The binder covers a broad surface of the tRNA(fMet)-specific endonuclease VapC, made up of hydrophobic side chains from the N-terminal helices, a charged helical patch, and a short strand with its neighbouring loops. The starting design, an 84-residue minibinder, meets this surface with two helices and a short strand of its own.

Target sequence: MDTNIVRAILAGEPTVAQNVLATPAENLFLSAVAVEEMTRGRLAELNDAREGKSKVGITLAYEWFLETLHLVHRFQILNYTDADEAQFKQFPASVKRIGRQDCRIAAQALNHGIVVVTRNTTHFSQVPGLLCEDWTLLHEPE

Starting binder: SEEERRRELERAVAYGRRELKLMEAYIAEKRKDPNFSPAALERLIANRDELKSLLAAAEAIIALMNNPMYLRPSAFERLAAEAE

Here is the predicted structure of the unmutated complex.
């Protein structure tokens, strides 16, 4: 395998790549909620392949599913606790309209003093007290 | 499309992870070879480390394309915040 291919693809995401490479690996990790969502997406793709709704063959769909499991295991995963669920349940309905699973991610981040890195800061910025960053943007002081 | 870019990155990572495994086996073999140049071995290790770093970055980008991730502040940043 030629490292130039990986490097070329990362050049298409230079700001995200720069932020990731500047971050100690142990400091960037996944919520169990995010793992659920990633897994659900691959299971939906498998189902589409079985039903003939996709041009992707069933064997390739299984390979992608397994690759996602391998990807997830490269990160530390934070288990979702009763304390996280209690925080989620305390959010008002107006906050929960961003999506219940996003709110669970937000609740857990609040409980642990964690920053949420997301491409959807408009959703997460609606959660009071939550720190979030969009790594596709250059983060400059005003 | 972003879906096409995600798939391309996923394929590149799969290939790169296979290459990384082969590079590690080759390095392990050459560590046992007293006739293999130490400078050549250092270059192999540096190339392996670069690929490993690029793959980790690509994997994080793929994960961020799908879902939010968590970022833990550094110990220094936590101490600085507490002092204020």
């Amino acid at each position: 395998m030629d490292t130039n291919i990986v490097r070329a693809i990362l050049a298409g995401e230079p700001t995200v790549a720069q932020n990731v490479l500047a971050t100690p690996a142990e400091n960037l990790f996944l919520s169990a909620v995010a793992v659920e969502e990633m897994t659900r997406g691959r299971l939906a793709e498998l189902n589409d392949a079985r039903e003939g709704k996709s041009k992707v063959g069933i064997t390739l769909a299984y390979e992608w599913f397994l690759e996602t499991l391998h990807l997830v295991h490269r990160f530390q995963i934070l288990n979702y606790t009763d304390a996280d669920e209690a925080q989620f349940k305390q959010f008002p309905a107006s906050v929960k309209r961003i999506g219940r699973q996003d709110c669970r991610i937000a609740a857990q981040a609040l409980n642990h003093g964690i920053v949420v890195v997301t491409r959807n800061t408009t959703h997460f910025s609606q959660v009071p007290g939550l720190l979030c960053e969009d790594w596709t943007l250059l983060h400059e002081p005003e | 499309s972003e879906e096409e870019r995600r798939r391309e990155l996923e394929r590149a990572v799969a290939y790169g992870r296979r290459e990384l495994k082969l590079m590690e086996a080759y390095i392990a073999e050459k560590r046992k070879d007293p006739n293999f140049s130490p400078a050549a071995l250092e270059r192999l290790i540096a190339n392996r480390d670069e690929l490993k770093s690029l793959l980790a970055a690509a994997e994080a980008i793929i994960a961020l394309m799908n879902n939010p991730m968590y970022l833990r502040p550094s110990a220094f940043e936590r101490l600085a915040a507490e002092a204020e």

All structures here are computed rather than measured, as is every verdict on whether a replacement strengthens binding, weakens it or leaves it alone. Each mutant is built from and compared with the parent sequence, the best binder found up to that point.

## Mutant 1

R17V+P68N is predicted to be severely damaging. In the parent, binder Arg17 lies against the like-charged target Arg74, while Pro68, in the loop before the binder strand, rests on target Ile105, Thr118 and Phe124. The mutant cannot be placed reliably on the target. Losing the rigid, nonpolar proline is a plausible cause, but the two replacements cannot be separated.

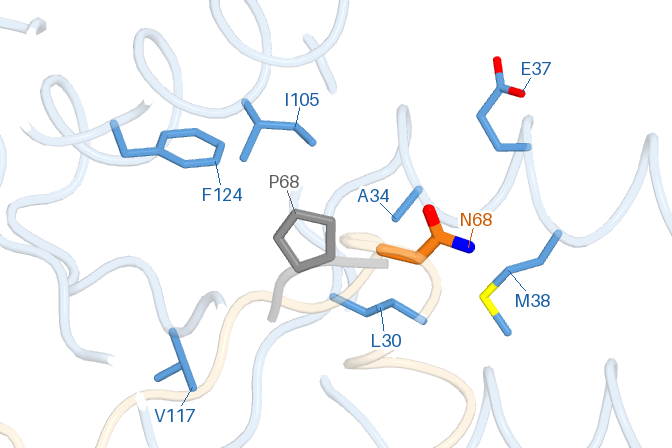
P68N is shown with the old side chain in gray, the new one in orange, and target residues including Met38, Ile105 and Phe124 in blue. The close-ups each come from a single predicted structure, whose polar contacts are dashed; the text goes by what most predictions agree on, which may be fewer bonds.

## Mutant 2

L9E+L51N is predicted to be tolerated, without gain, so the parent sequence stays. Binder Glu9 still touches target Ile9, and binder Asn51 keeps target Thr3 while adding Met1. Neither leucine seems essential, since polar side chains can make similar contacts.

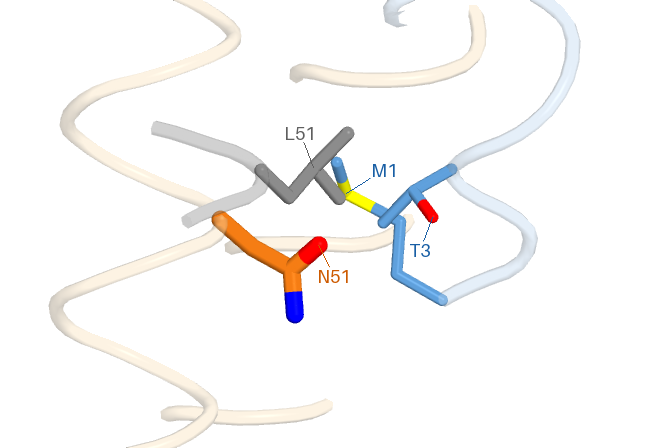
L51N is shown beside target Met1 and Thr3.

## Mutant 3

A14Q+M65W leaves predicted binding about the same and is not kept. Binder Gln14 gains a hydrogen bond to target Glu67, but Trp65, like the methionine before it, only grazes target Glu13 and Arg119. Salt bridges from the first binder helix to those two residues disappear, perhaps offsetting the new bond.

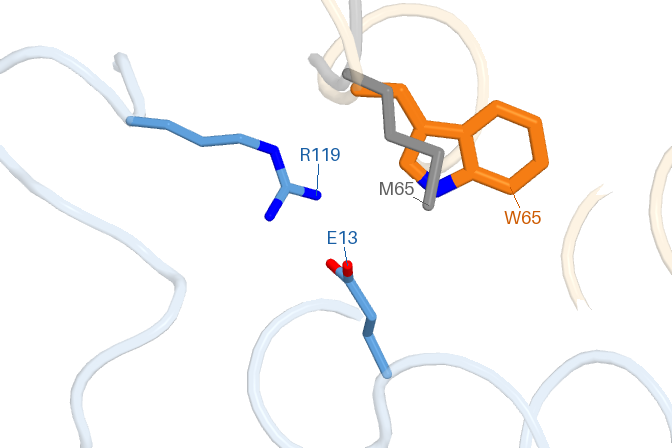
M65W is shown with target Glu13 and Arg119.

## Mutant 4

A57K+A60F brings a large predicted loss. Both alanines lie in the second binder helix and face hydrophobic target residues, Ala57 meeting Leu21 and Ala60 meeting Val20 and Phe75. No dependable complex emerges for the mutant. A long charged chain, a bulky ring or both may exceed the space available.

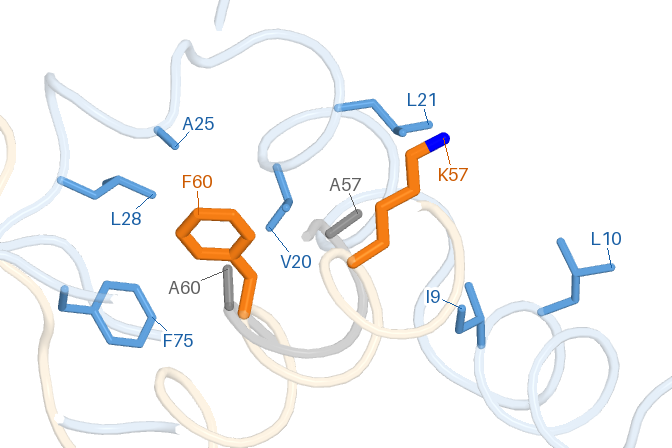
A57K+A60F is shown among target residues including Val20, Leu21 and Phe75.

## Mutant 5

The A12F+A60Q mutant is predicted to bind more weakly. Binder Phe12 reaches target Met1, Val6 and Ile9 where alanine made little contact, and binder Gln60 adds target Leu28 to Val20 and Phe75. Extra contact need not help: the glutamine probably places a polar amide among groups that cannot hydrogen-bond to it.

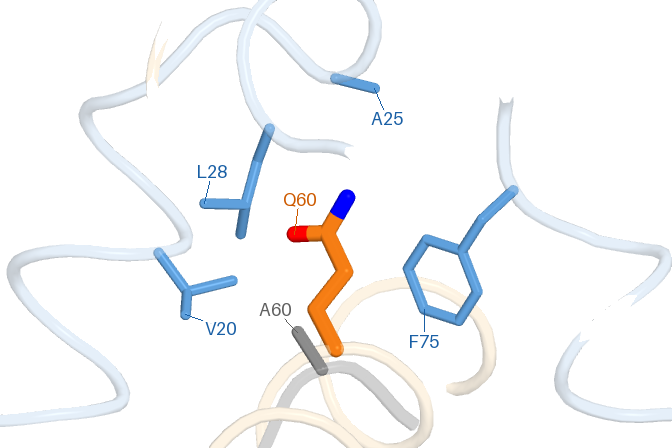
A60Q is shown with target Val20, Ala25, Leu28 and Phe75.

## Mutant 6

For P68F+Y70H, the predicted effect is strongly negative. Binder Tyr70 normally sits among target residues including Phe29, Leu30, Ile105 and Val116, and hydrogen-bonds to Gln108 and the backbone of Ile105. The mutant has no trustworthy bound structure. Histidine may fill that site poorly, although removing binder Pro68 could also be responsible.

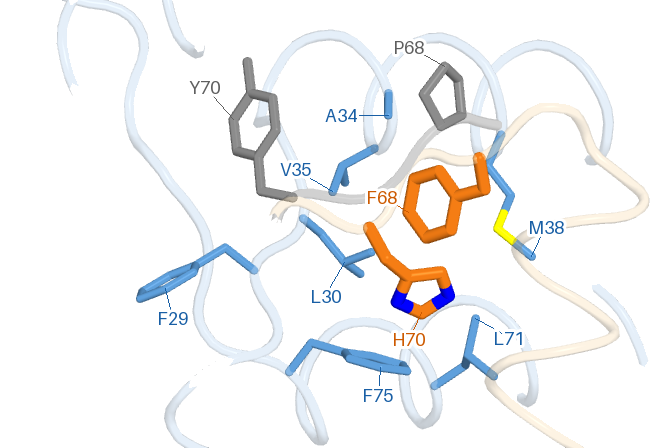
P68F+Y70H is shown near target Phe29, Leu30, Met38 and Phe75.

## Mutant 7

L71I+P73V is predicted to be damaging. In the binder strand, Ile71 keeps the backbone hydrogen bond to target Val115 and the packing against Val115, Val117 and Trp135, but loses target Asn27. Binder Val73 gives up proline's faint contact with target Gly113. These small differences do not clearly explain the result.

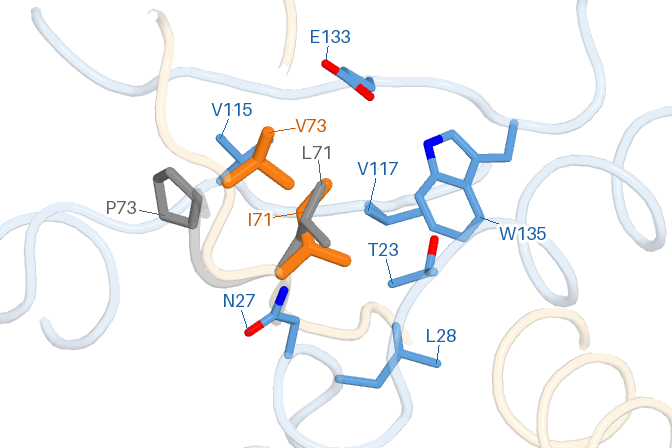
L71I+P73V is shown with target Asn27, Val115, Val117 and Trp135.

## Mutant 8

L9T+A60N gives a predicted loss. Binder Thr9 retains contact with target Ile9, while Asn60 meets target Val20, Leu28 and Phe75, and nearby binder Ala57 loses target Leu21. Every mutant so far that enlarges position 60 fares badly, suggesting a preference for alanine, though each also carries a second replacement.

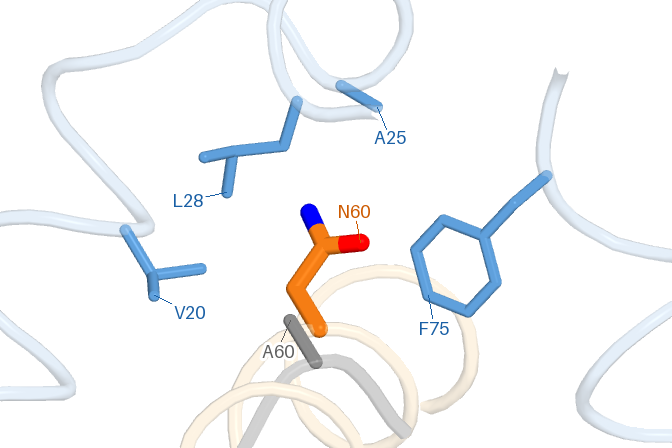
A60N is shown beside target Val20, Ala25, Leu28 and Phe75.

## Mutant 9

The predicted effect of A60Q+I61R is negative. Binder Ile61 contacts target Glu13, Val16 and Ala17; arginine instead forms a salt bridge with Glu13 and lies against Leu10 and Val16. The new charge pair does not rescue a mutant that again puts binder Gln60 into hydrophobic surroundings.

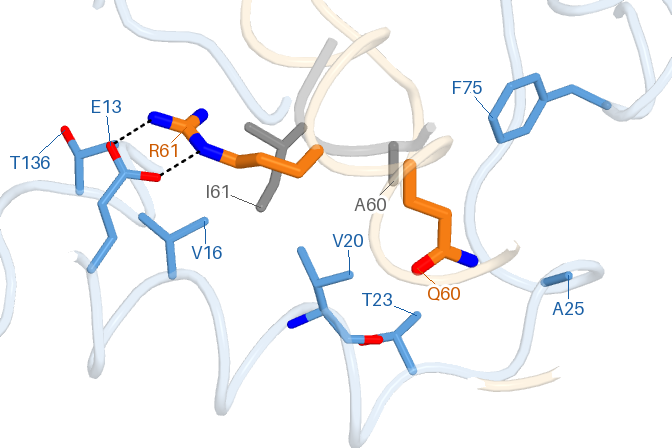
A60Q+I61R is shown with target Glu13, Val16, Val20 and Phe75.

## Mutant 10

R17Q+E59Y is predicted to be neutral and is not retained. Binder Gln17 leaves target Arg74, removing a close pair of positive charges. Binder Tyr59 gives up glutamate's salt bridge to that arginine but extends its packing to target Phe75. The benefits and costs may roughly cancel.

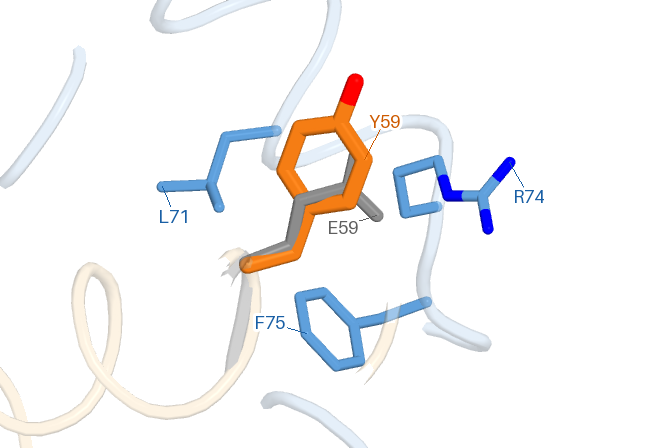
E59Y is shown with target Leu71, Arg74 and Phe75.

## Mutant 11

With R6H+L64I, the binder is predicted to bind more weakly. Binder His6 escapes the like-charge encounter with target Arg42, and Ile64 touches target Val16 and Trp135 as well as Val117. These contacts do not account for the loss. One possibility is that β-branched isoleucine suits the second binder helix less well than leucine.

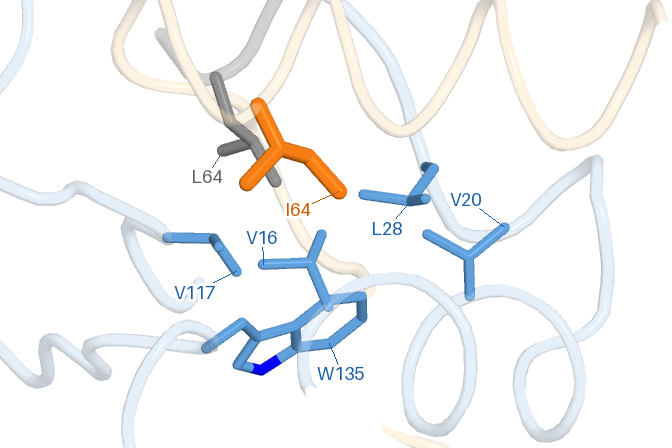
L64I is shown among target residues including Val16, Val117 and Trp135.

## Mutant 12

L55F+A57G results in a predicted loss. Binder Phe55 makes fuller contact with target Val6 than leucine does, but Gly57 lacks the methyl group that rests on target Leu21. Glycine also tends to destabilize helices, which may outweigh any benefit from the ring.

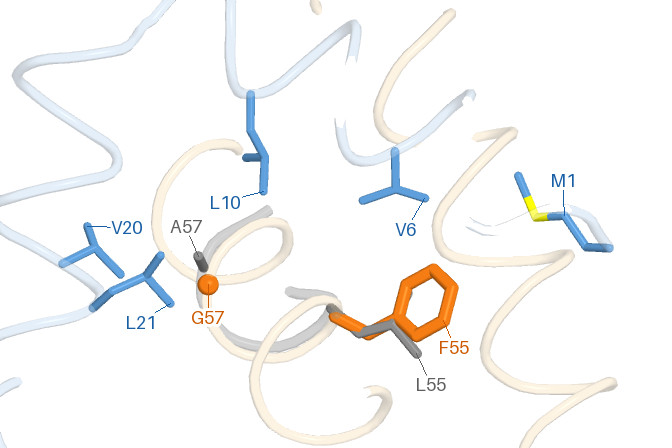
L55F+A57G is shown with target Val6, Leu10, Val20 and Leu21.

## Mutant 13

E2D+L9N is predicted to be advantageous, and this mutant becomes the parent sequence. Binder Asp2 loses glutamate's salt bridge to target Arg119, while Asn9 remains against target Ile9. Elsewhere, binder Ala12 gains target Ile5, and binder Arg17 trades packing against target Arg74 for His70 and a salt bridge with Glu67. The gain may reflect a resettling of the first binder helix, but neither replacement can be credited alone.

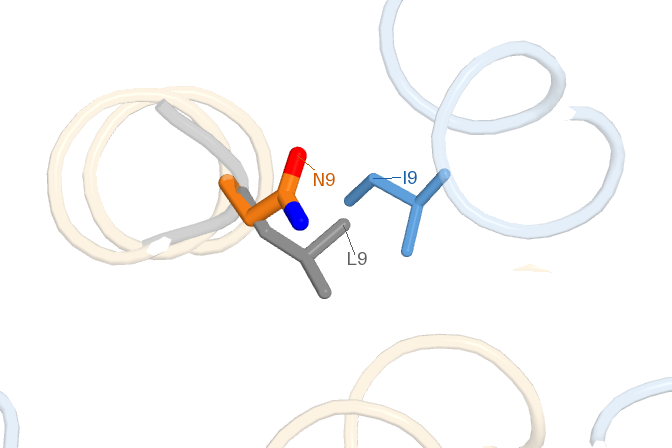
L9N is shown beside target Ile9.

## Mutant 14

L64T+M69F has a negative predicted effect. In the new parent, binder Leu64 spans target Val16, Leu28, Val117 and Trp135, whereas threonine reaches only Trp135. Binder Phe69 preserves methionine's packing partners and its backbone hydrogen bond to target Val117. Lost hydrophobic contact at position 64 is therefore the likelier explanation.

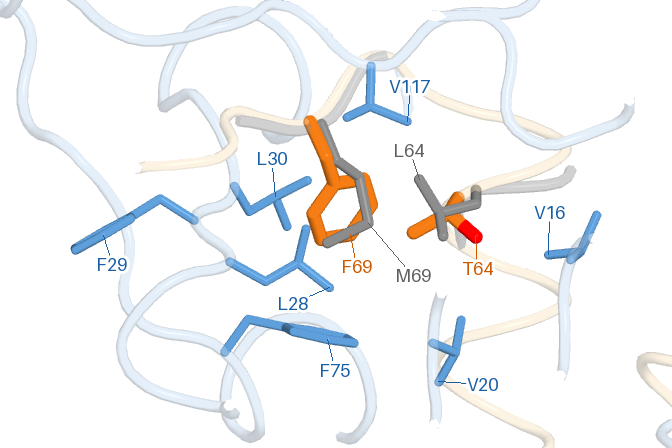
L64T+M69F is shown with target Val16, Leu28, Phe75 and Val117.

## Mutant 15

E10Q+E50D is predicted to be tolerated, and the parent is unchanged. Binder Gln10 loses the salt bridge to target Arg42 and touches Trp64 instead, while the shorter Asp50 no longer pairs with target Arg7. Both bridges appear dispensable, as charge pairs often are when water competes for them.

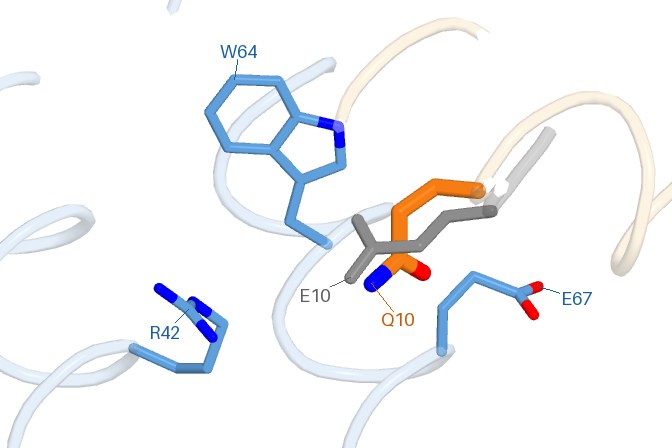
E10Q is shown with target Arg42, Trp64 and Glu67.

## Mutant 16

L64Y+L71N is predicted to be highly damaging. In the parent, both binder leucines press against target Val117 and Trp135. The mutant's position on the target is too uncertain for its contacts to be read. Tyrosine may crowd this hydrophobic cluster, and asparagine may leave it poorly covered.

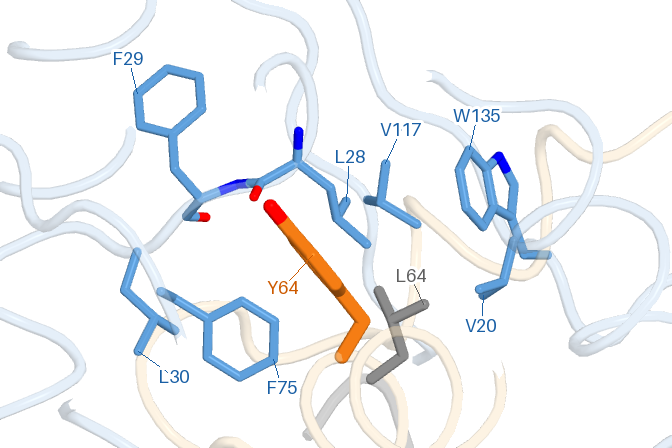
L64Y, laid onto the parent's pose, is shown with target Leu28, Phe75, Val117 and Trp135.

## Mutant 17

The N9T+I61N mutant is predicted to bind far more weakly. Binder Thr9 scarcely reaches target Ile9. Binder Asn61 keeps target Glu13 and Val16 but loses Ile9, Leu10 and Ala17, all covered by isoleucine. Both binder helices thus loosen their hold on one largely nonpolar patch, which plausibly explains the size of the loss.

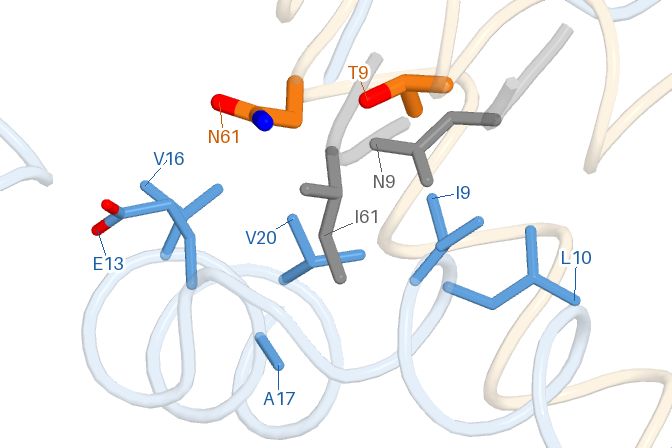
N9T+I61N is shown with target Ile9, Leu10, Glu13, Val16 and Ala17.

## Mutant 18

A12T+I61L yields a predicted gain, and both replacements pass into the parent sequence. Binder Thr12 touches target Ile9 in addition to Ile5. Binder Leu61 releases target Ile9 but holds Leu10, Glu13, Val16 and Ala17. The pair may share this surface more comfortably, and leucine generally favors helices, but their separate contributions are unknown.

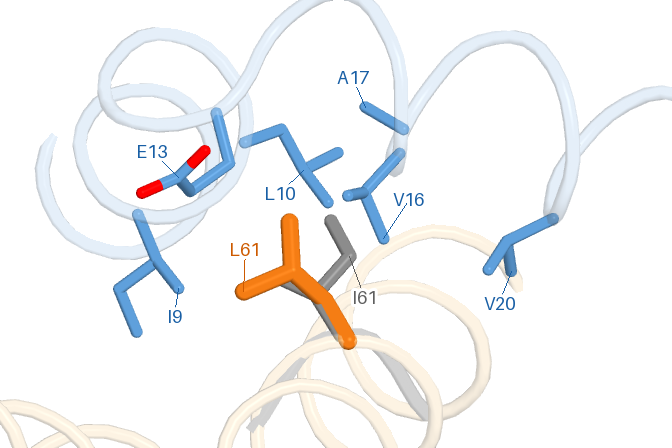
I61L is shown among target Ile9, Leu10, Glu13, Val16 and Ala17.

## Mutant 19

N9T+T12A causes a large predicted loss and is discarded. Binder Thr9 still meets target Ile9, whereas Ala12 loses that residue and keeps target Ile5. This seems too little to explain the drop, especially as earlier parents carry Ala12. Suspicion falls on binder Thr9, which appears only in losing mutants, though never as the sole replacement.

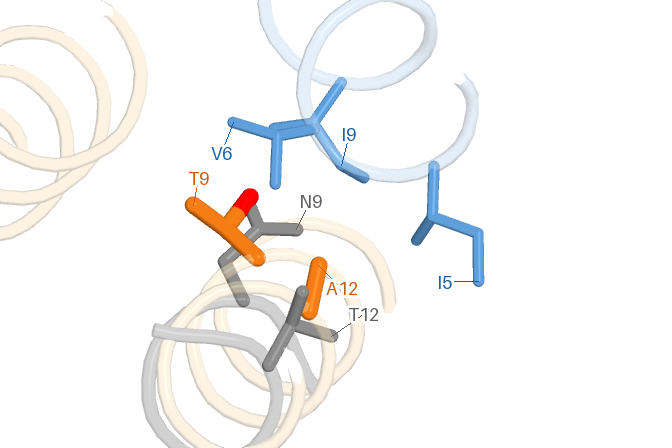
N9T+T12A is shown with target Ile5, Val6 and Ile9.

## The resulting design

The best design carries E2D+L9N+A12T+I61L. It is predicted to bind much more tightly than the starting binder, and its interface is modelled with confidence.

Final binder: SDEERRRENERTVAYGRRELKLMEAYIAEKRKDPNFSPAALERLIANRDELKSLLAAAEALIALMNNPMYLRPSAFERLAAEAE

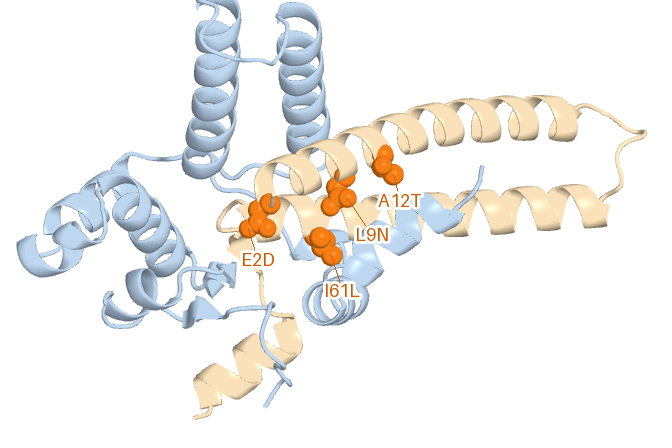
The final complex is shown with the target in pale blue, the binder in pale orange, and side chains that differ from the start as orange spheres.

The predictions favor a binder whose strand residues Met69, Tyr70 and Leu71 form backbone hydrogen bonds with target Val117, Phe29 and Val115, respectively, while covering the surrounding surface with large, mostly nonpolar side chains. The preceding Pro68 appears worth preserving. In the second binder helix, they favor small alanines at 57 and 60, facing target Leu21, Val20 and Phe75, and leucines at 61 and 64 to cover target Leu10, Val16, Val117 and Trp135. In the first helix, the preferred combination sets Asn9 and Thr12 against target Ile9.

Because replacements come in pairs, these preferences remain inferences. The predictions argue against bulky or polar residues at binder position 60, lysine or glycine at 57, polar residues at 61, threonine at 9, and the tested departures from Leu64, Pro68, Tyr70 and Leu71. Salt bridges from binder positions 2, 10, 50 and 59 look negotiable, suggesting that this target rewards close hydrophobic fit more than charge pairing.